The starting design was an antibody Fv that sat with both variable domains against an AB hydrolase-1 domain-containing protein from asterids. Nothing here was measured; all structures and effects were predicted.

Target: MENIQHKYVEVRGLKLHVAEIETGPAVVFLHGFPEIWYSWRHQMIALSTAGFRAIAPDYRGYGLSEMPPEPEKTTFRDLIDDLLAILDSFGIPKVFSKFTA

Starting design: VH: DVQLQESGPSLVKPSQTLSLTCSVTGDSINSVFWSWIRKFPGNRLEYMGYVSDSGGTFYNPSLKSRISITRDTSKNQYYLDLNSVTTEDTATYYCANDFQDYWGQGTLVTVSA VL: DIVLTQSPATLSVTPGNSVSLSCRASQSINTVLHWYQQKSHESPRLLIKYAEERESGIPSRFSGSGSGTDFTLSINSVETEDFGMYFCQQTLRMPYTFGGGTKLEIK

Co-folded model of the target and the binder:
Amino acid sequence: MENIQHKYVEVRGLKLHVAEIETGPAVVFLHGFPEIWYSWRHQMIALSTAGFRAIAPDYRGYGLSEMPPEPEKTTFRDLIDDLLAILDSFGIPKVFSKFTA
Amino acid sequence: DVQLQESGPSLVKPSQTLSLTCSVTGDSINSVFWSWIRKFPGNRLEYMGYVSDSGGTFYNPSLKSRISITRDTSKNQYYLDLNSVTTEDTATYYCANDFQDYWGQGTLVTVSA
Amino acid sequence: DIVLTQSPATLSVTPGNSVSLSCRASQSINTVLHWYQQKSHESPRLLIKYAEERESGIPSRFSGSGSGTDFTLSINSVETEDFGMYFCQQTLRMPYTFGGGTKLEIK
Repeated sequence: MENIQHKYVEVRGLKLHVAEIETGPAVVFLHGFPEIWYSWRHQMIALSTAGFRAIAPDYRGYGLSEMPPEPEKTTFRDLIDDLLAILDSFGIPKVFSKFTA
Repeated sequence: DVQLQESGPSLVKPSQTLSLTCSVTGDSINSVFWSWIRKFPGNRLEYMGYVSDSGGTFYNPSLKSRISITRDTSKNQYYLDLNSVTTEDTATYYCANDFQDYWGQGTLVTVSA
Repeated sequence: DIVLTQSPATLSVTPGNSVSLSCRASQSINTVLHWYQQKSHESPRLLIKYAEERESGIPSRFSGSGSGTDFTLSINSVETEDFGMYFCQQTLRMPYTFGGGTKLEIK
């Protein structure tokens, strides 16, 4: 296993899992469906060797992230708000290019 | 590393509550949630649910409202309560960490009149 | 729930020969599939995570492959200590689910 670290961040009442490697300018990877952070493992390693900090969260109810109380009520806005809270927790500016799945 | 150990009664009567304790020891306890998993006679495994550090829970719908998983973080202990048991709840019960790379040794609980 | 179907239910093999165990998911789970070994009177032991990543300390004769719905655990040159039950598990979404198991036994 590469030097990918696993962290949990309290976000809007849920513990969300985040995979992270290295330090430096941050790049955030957003998984598609049905996926988890693991889909980005190779890209994360490649970017880390170029001196970037790579961050890949699991969305609420996926992988190692907590299941919300009413998962059927999860909206796209919930996912955006979770991401913004994660970026705040990591001290990353809120203005980023949208990453397509 | 992390060590998990289940404890509790090995025999429970039908209609009673099955109560088990998972004790966690080790110098690096970084797991965020702890799970209960059981293995029935005939080698079928069932994921029962978890409790997280924040107190959040997940319970397998197959267990409906019969299951409760709680914790005492001051003791590093995690508890399983399964209400209204029947002989079909006879199984070996395991606790495991979030990545399930650490498991307890398992405890056989027999439900019998 | 995501159903995992393992086949065959029992696999008899002479030590030294190689085997493949199958796990099929009822819907795509990408690569979020793990393999466990369980010997009599022991707890499950994680062998392979994320379809292909061998856990630390697991012999190289164990390997995993697949994505989507079809997954395979391969054991090259089976040793006597390899006999026991093998389970696949998905952790893409709750409830996590296990396959029904394959018993690997001496021929």

Numbering runs sequentially along each chain, following no antibody scheme. Binder residues are marked VH or VL; all others are the target's.

VH covered the strand residues His6, Tyr8 and Lys15 and the loop from Leu64 to Met67. VL met that loop from Gly61 onward, along with Pro34 to Ile36 and the helical Tyr38 and Arg41. Each trial modified the current lead, the best design so far.

In trial 1, the VL Y50R and VL L92D variant was predicted to bind far less tightly than the starting design. VL Tyr50 in CDR-L2 had rested against Ile36 and Tyr38, and VL Leu92 in CDR-L3 against Pro34, Glu35 and Tyr62. Charges probably suited these largely nonpolar patches poorly, though no reliable pose emerged.

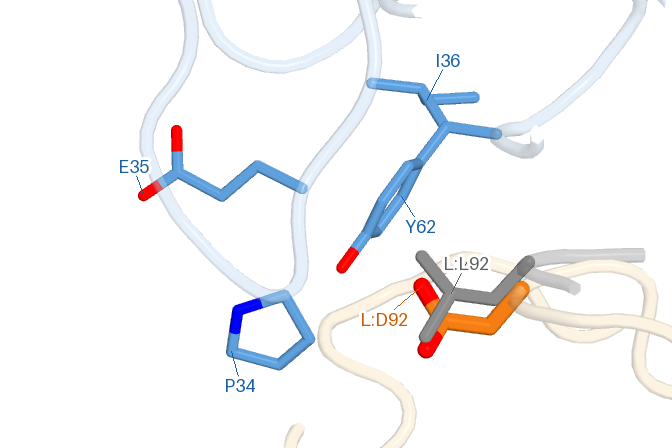
VL L92D is overlaid on the earlier pose, old side chain gray and new orange, with target Pro34, Glu35 and Tyr62 in blue. The close-ups each come from a single predicted structure, whose polar contacts are dashed; the text goes by what most predictions agree on, which may be fewer bonds.

In trial 2, the computed effect of VL Y50K with VL Y96L was a large reduction in binding. Lysine replaced the ring beside Ile36, and leucine could not supply VL Tyr96's side-chain hydrogen bond to the Gly63 backbone. Without a dependable pose, either remained suspect.

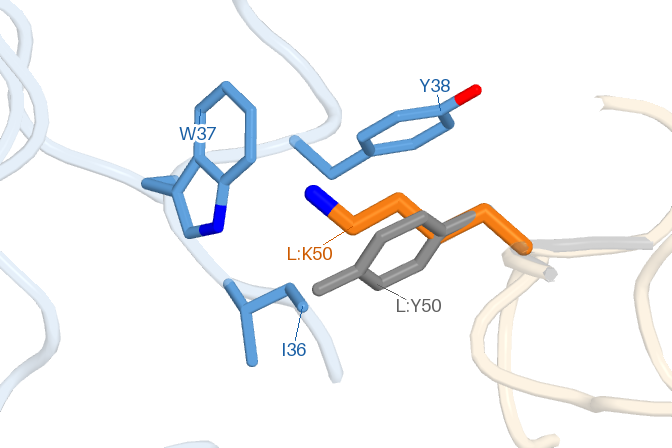
VL Y50K is overlaid on the earlier pose beside target Ile36, Trp37 and Tyr38.

In trial 3, VL Y50L alone made the modelled interaction far weaker. The complex was uncertain, but the result suggested that hydrophobicity was insufficient here: Ile36 and Tyr38 seemed to need tyrosine's broad, flat shape.

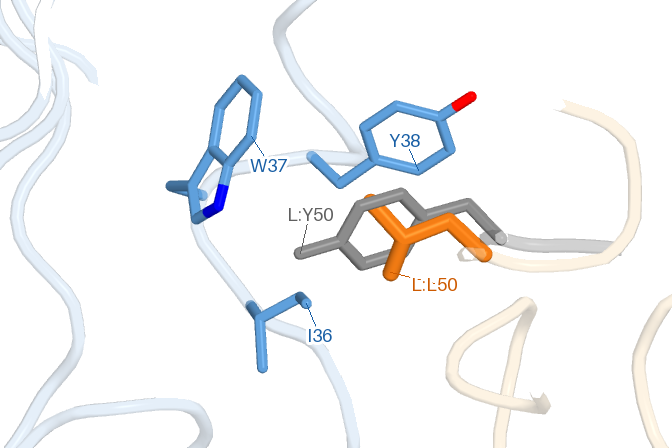
VL Y50L is shown with target Ile36, Trp37 and Tyr38.

In trial 4, VH G56S with VL Y50D was very harmful to predicted binding. VH Gly56 in CDR-H2 had only grazed Glu66. No convincing pose resulted, and losing the VL ring could have sufficed, so serine's effect remained unknown.

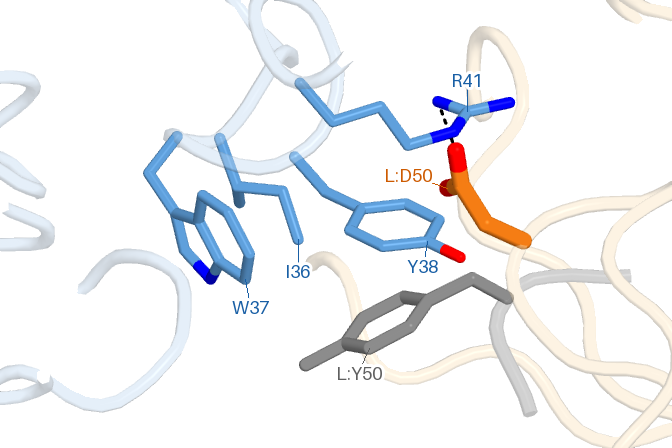
VL Y50D is shown with target Ile36, Tyr38 and Arg41.

Once VL S28K and VL Y50E were made in trial 5, the binder was expected to grip far more loosely. VL Ser28 in CDR-L1 had scarcely reached Pro34. Although the geometry was unresolved, a carboxylate facing Ile36 and Tyr38 seemed the likelier problem.

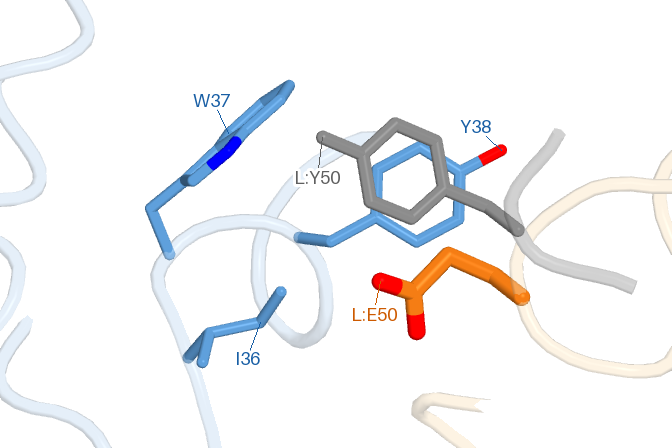
VL Y50E appears beside target Ile36, Trp37 and Tyr38.

In trial 6, the VH G56R and VL T91V variant was predicted to bind more tightly, and became the current lead. Where glycine had offered almost nothing, VH Arg56 formed salt bridges with Glu10 and Glu66, hydrogen-bonded to the Gly13 backbone and lay against Leu14 and Glu66. Nearby, Lys15 gained a salt bridge to VH Asp53 and lost its packing with VH Ser54. VL Val91, like the threonine, only brushed Gly63. A long cation reaching two acids was a plausible explanation, but neither substitution was tested alone.

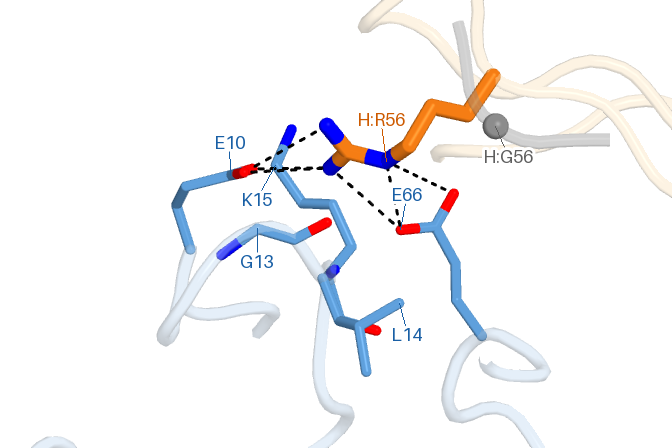
VH G56R is shown with target Glu10, Gly13, Leu14 and Glu66.

In trial 7, the computed effect of VL T31M with VL Y50M was a large reduction in binding. VL Thr31 had made only glancing contact with Tyr38. The variant could not be placed reliably; flexible methionine was presumably another poor substitute for the rigid ring of VL Tyr50.

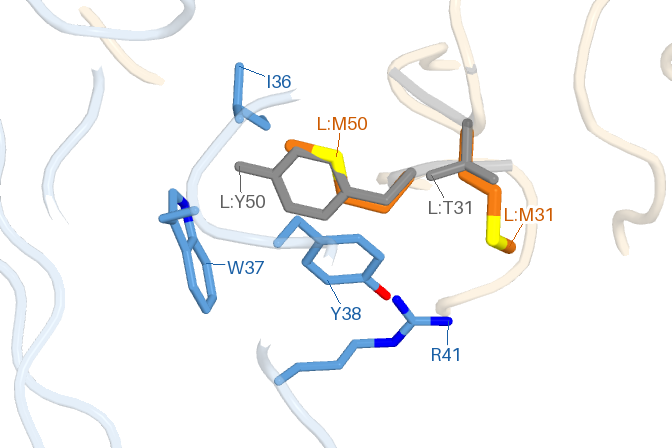
VL Y50M and VL T31M appear with target Ile36, Tyr38 and Arg41.

In trial 8, VH R56E with VL E52D made the modelled interaction far weaker. The first put an acid where arginine had bridged Glu10 and Glu66, inviting repulsion. The second shortened the side chain that had paired with Arg41. Both explanations were inferences, since no trustworthy pose emerged.

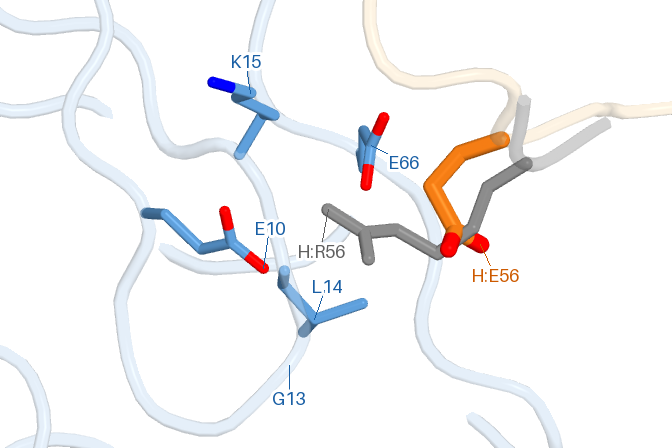
VH R56E is shown with target Glu10, Lys15 and Glu66.

In trial 9, VH F99I with VL E53R was very harmful to predicted binding. VH Phe99 in CDR-H3 had leaned on His6 and Leu64, while VL Glu53 had hydrogen-bonded to Tyr38. The new arrangement was uncertain, but removing a ring and reversing a charge may have disturbed both sites.

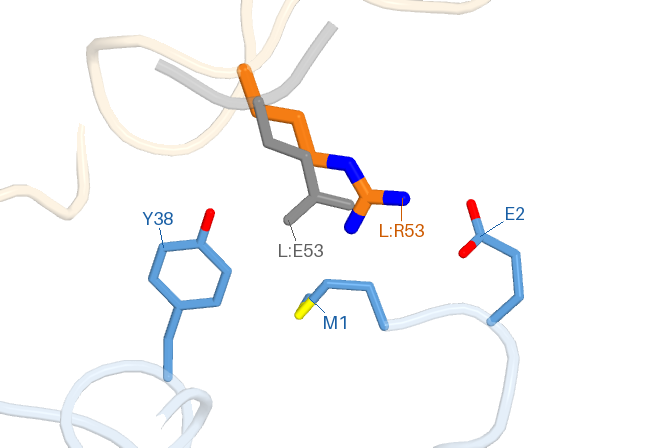
VL E53R appears beside target Met1, Glu2 and Tyr38.

With VL V32L in trial 10, the binder was expected to grip far more loosely. This CDR-L1 valine had nestled against Ile36. Leucine kept the chemistry but changed size and branching, suggesting a tight space, although no reliable structure showed a clash.

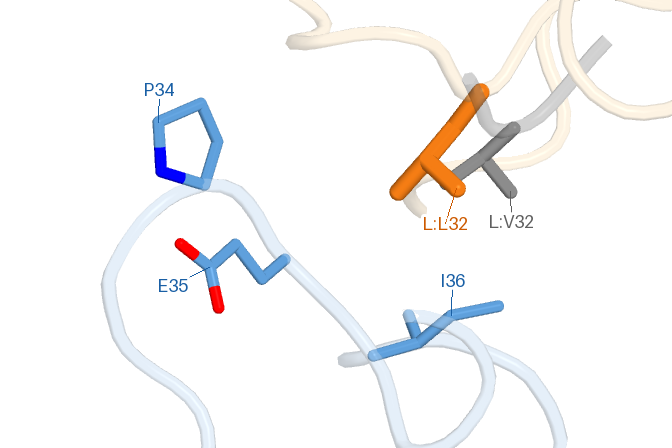
VL V32L is shown with target Pro34, Glu35 and Ile36.

In trial 11, the VL M94Q variant was predicted to bind far more tightly, and became the current lead. At this CDR-L3 position, both side chains only skimmed Met67. Elsewhere, VH Phe33 shifted its packing from Leu64 to Tyr8, Lys15 and Glu66, and VH Ser52 lost its hydrogen bond to Glu66. The local contacts did not explain the gain, which may have been indirect.

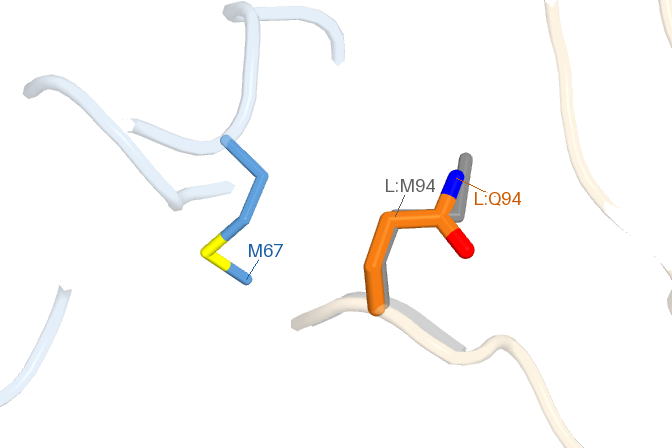
VL M94Q appears beside target Met67.

In trial 12, the computed effect of VH Q100F with VL Y96K was an improvement in binding, and both were carried forward. VL Lys96 kept the hydrogen bond to the Gly63 backbone, suggesting that a donor mattered more there than a ring. Neither residue at VH position 100 touched the target steadily. The contacts left the gain unexplained, and neither substitution could be credited alone.

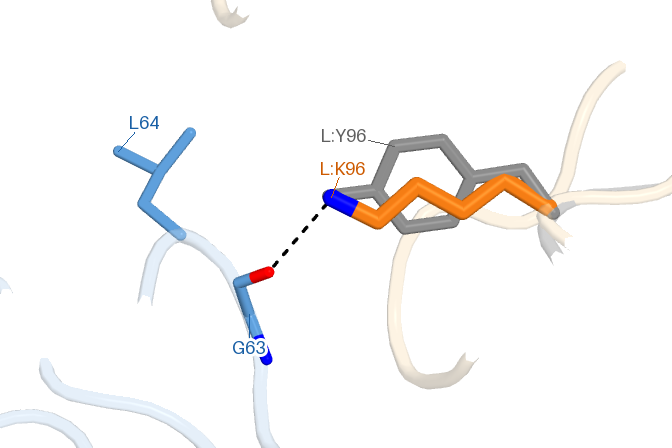
VL Y96K is shown with target Gly63 and Leu64.

In trial 13, VL N30Y with VL L92Y made the modelled interaction far weaker. VL Asn30 had lain at the fringe of Pro34, Glu35 and Ser39. VL Leu92 had fitted against Pro34, Glu35 and Tyr62, its backbone hydrogen-bonded to that of Gly63. Two bulky rings may have crowded this area, though their placement was uncertain.

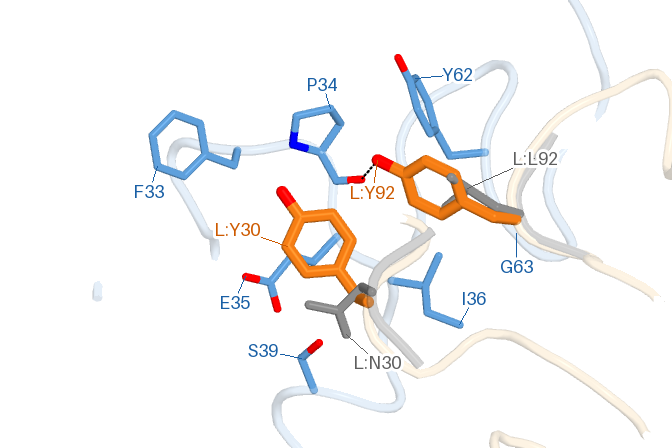
VL L92Y and VL N30Y appear with target Pro34, Glu35, Ser39 and Tyr62.

In trial 14, VH F99I with VL V32I was harmful to predicted binding. VH Ile99 retained Leu64 but lost His6, VL Ile32 still met Ile36, and VH Ser54 gained a hydrogen bond to Lys15. The missing ring against His6 was a likely cost, although extra bulk at VL position 32 might have contributed.

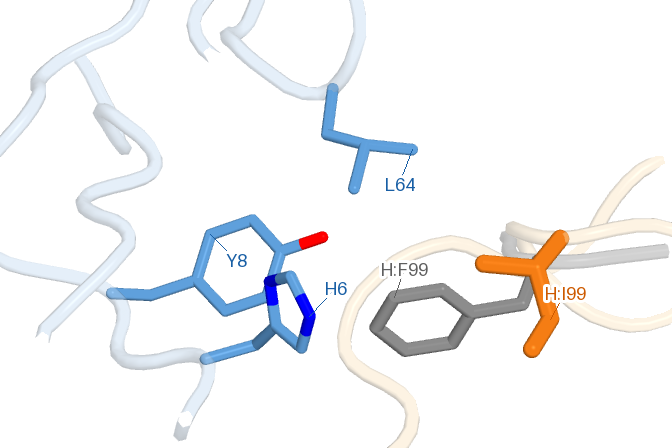
VH F99I is shown with target His6, Tyr8 and Leu64.

Once VH F58Q and VL R93W were made in trial 15, the binder was expected to grip far more loosely. VH Gln58 still touched Met67, as phenylalanine had. VL Trp93 spread over Gly61, Tyr62, Met67 and Pro71 but lacked arginine's hydrogen bond to the Gly61 backbone. VH Phe33 also lost Lys15, and VH Ser54 a hydrogen bond to Glu10. Wider packing apparently could not offset these losses or a more polar partner for Met67.

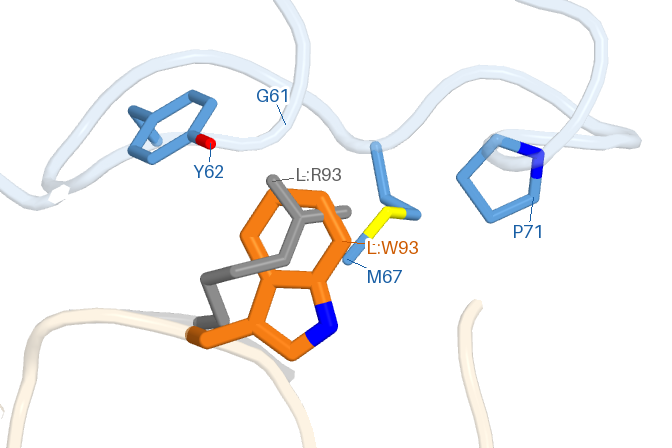
VL R93W appears with target Gly61, Tyr62, Met67 and Pro71.

In trial 16, the VH F58Y variant was predicted to bind about as tightly as the current lead, and was not kept. Either ring lay against Met67, so the added hydroxyl seemed to contribute little.

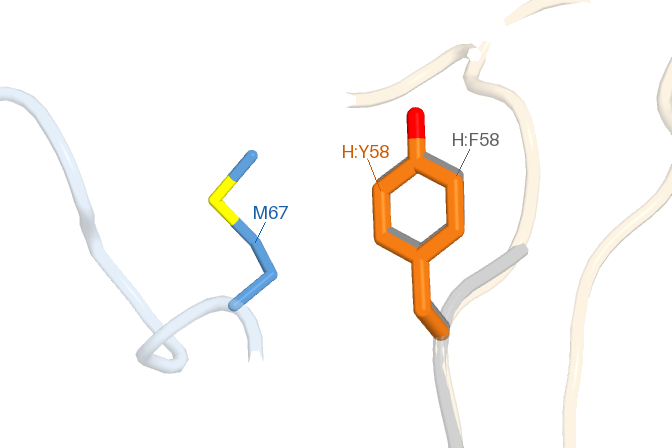
VH F58Y is shown beside target Met67.

In trial 17, the computed effect of VL R93I on binding was roughly neutral, and arginine stayed. Isoleucine preserved packing against Tyr62 while giving up the Gly61 hydrogen bond. That bond therefore seemed dispensable, and its loss alone was unlikely to explain trial 15.

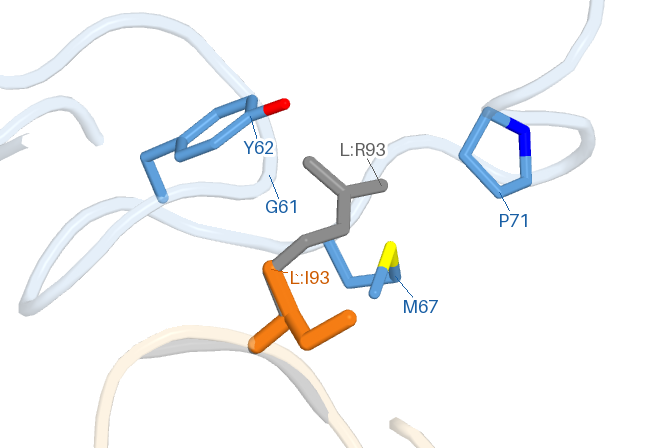
VL R93I appears with target Gly61, Tyr62, Met67 and Pro71.

The best design overall came from trial 12 and was predicted to bind far better than the start, with a confidently modelled interface. It carried VH G56R, VH Q100F, VL T91V, VL M94Q and VL Y96K.

Final design: VH: DVQLQESGPSLVKPSQTLSLTCSVTGDSINSVFWSWIRKFPGNRLEYMGYVSDSGRTFYNPSLKSRISITRDTSKNQYYLDLNSVTTEDTATYYCANDFFDYWGQGTLVTVSA VL: DIVLTQSPATLSVTPGNSVSLSCRASQSINTVLHWYQQKSHESPRLLIKYAEERESGIPSRFSGSGSGTDFTLSINSVETEDFGMYFCQQVLRQPKTFGGGTKLEIK

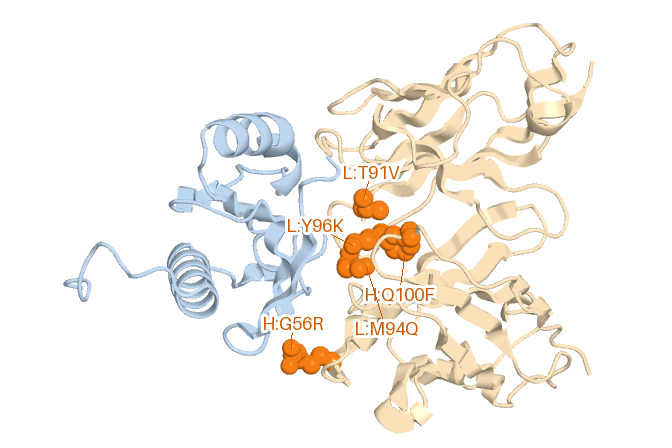
The final complex is shown with the target pale blue, the binder pale orange and the substituted side chains as orange spheres.

Taken together, the predictions favored closely fitted nonpolar contacts: VL Tyr50 against Ile36 and Tyr38, small VL Val32 against Ile36 and, on evidence from paired substitutions, VL Leu92 against Pro34 and Tyr62 and VH Phe99 against His6 and Leu64. Around these, they favored arginine at VH 56 facing Glu10 and Glu66, glutamine over methionine at VL 94, and probably a hydrogen-bond donor at VL 96. Phenylalanine or tyrosine served at VH 58, and arginine or isoleucine at VL 93.

They argued most directly against replacing VL Tyr50 or putting leucine at VL 32. More tentatively, they disfavored an acid at VH 56, charge or bulk at VL 92, and changes to VL Glu52 and VL Glu53, the partners of Arg41 and Tyr38.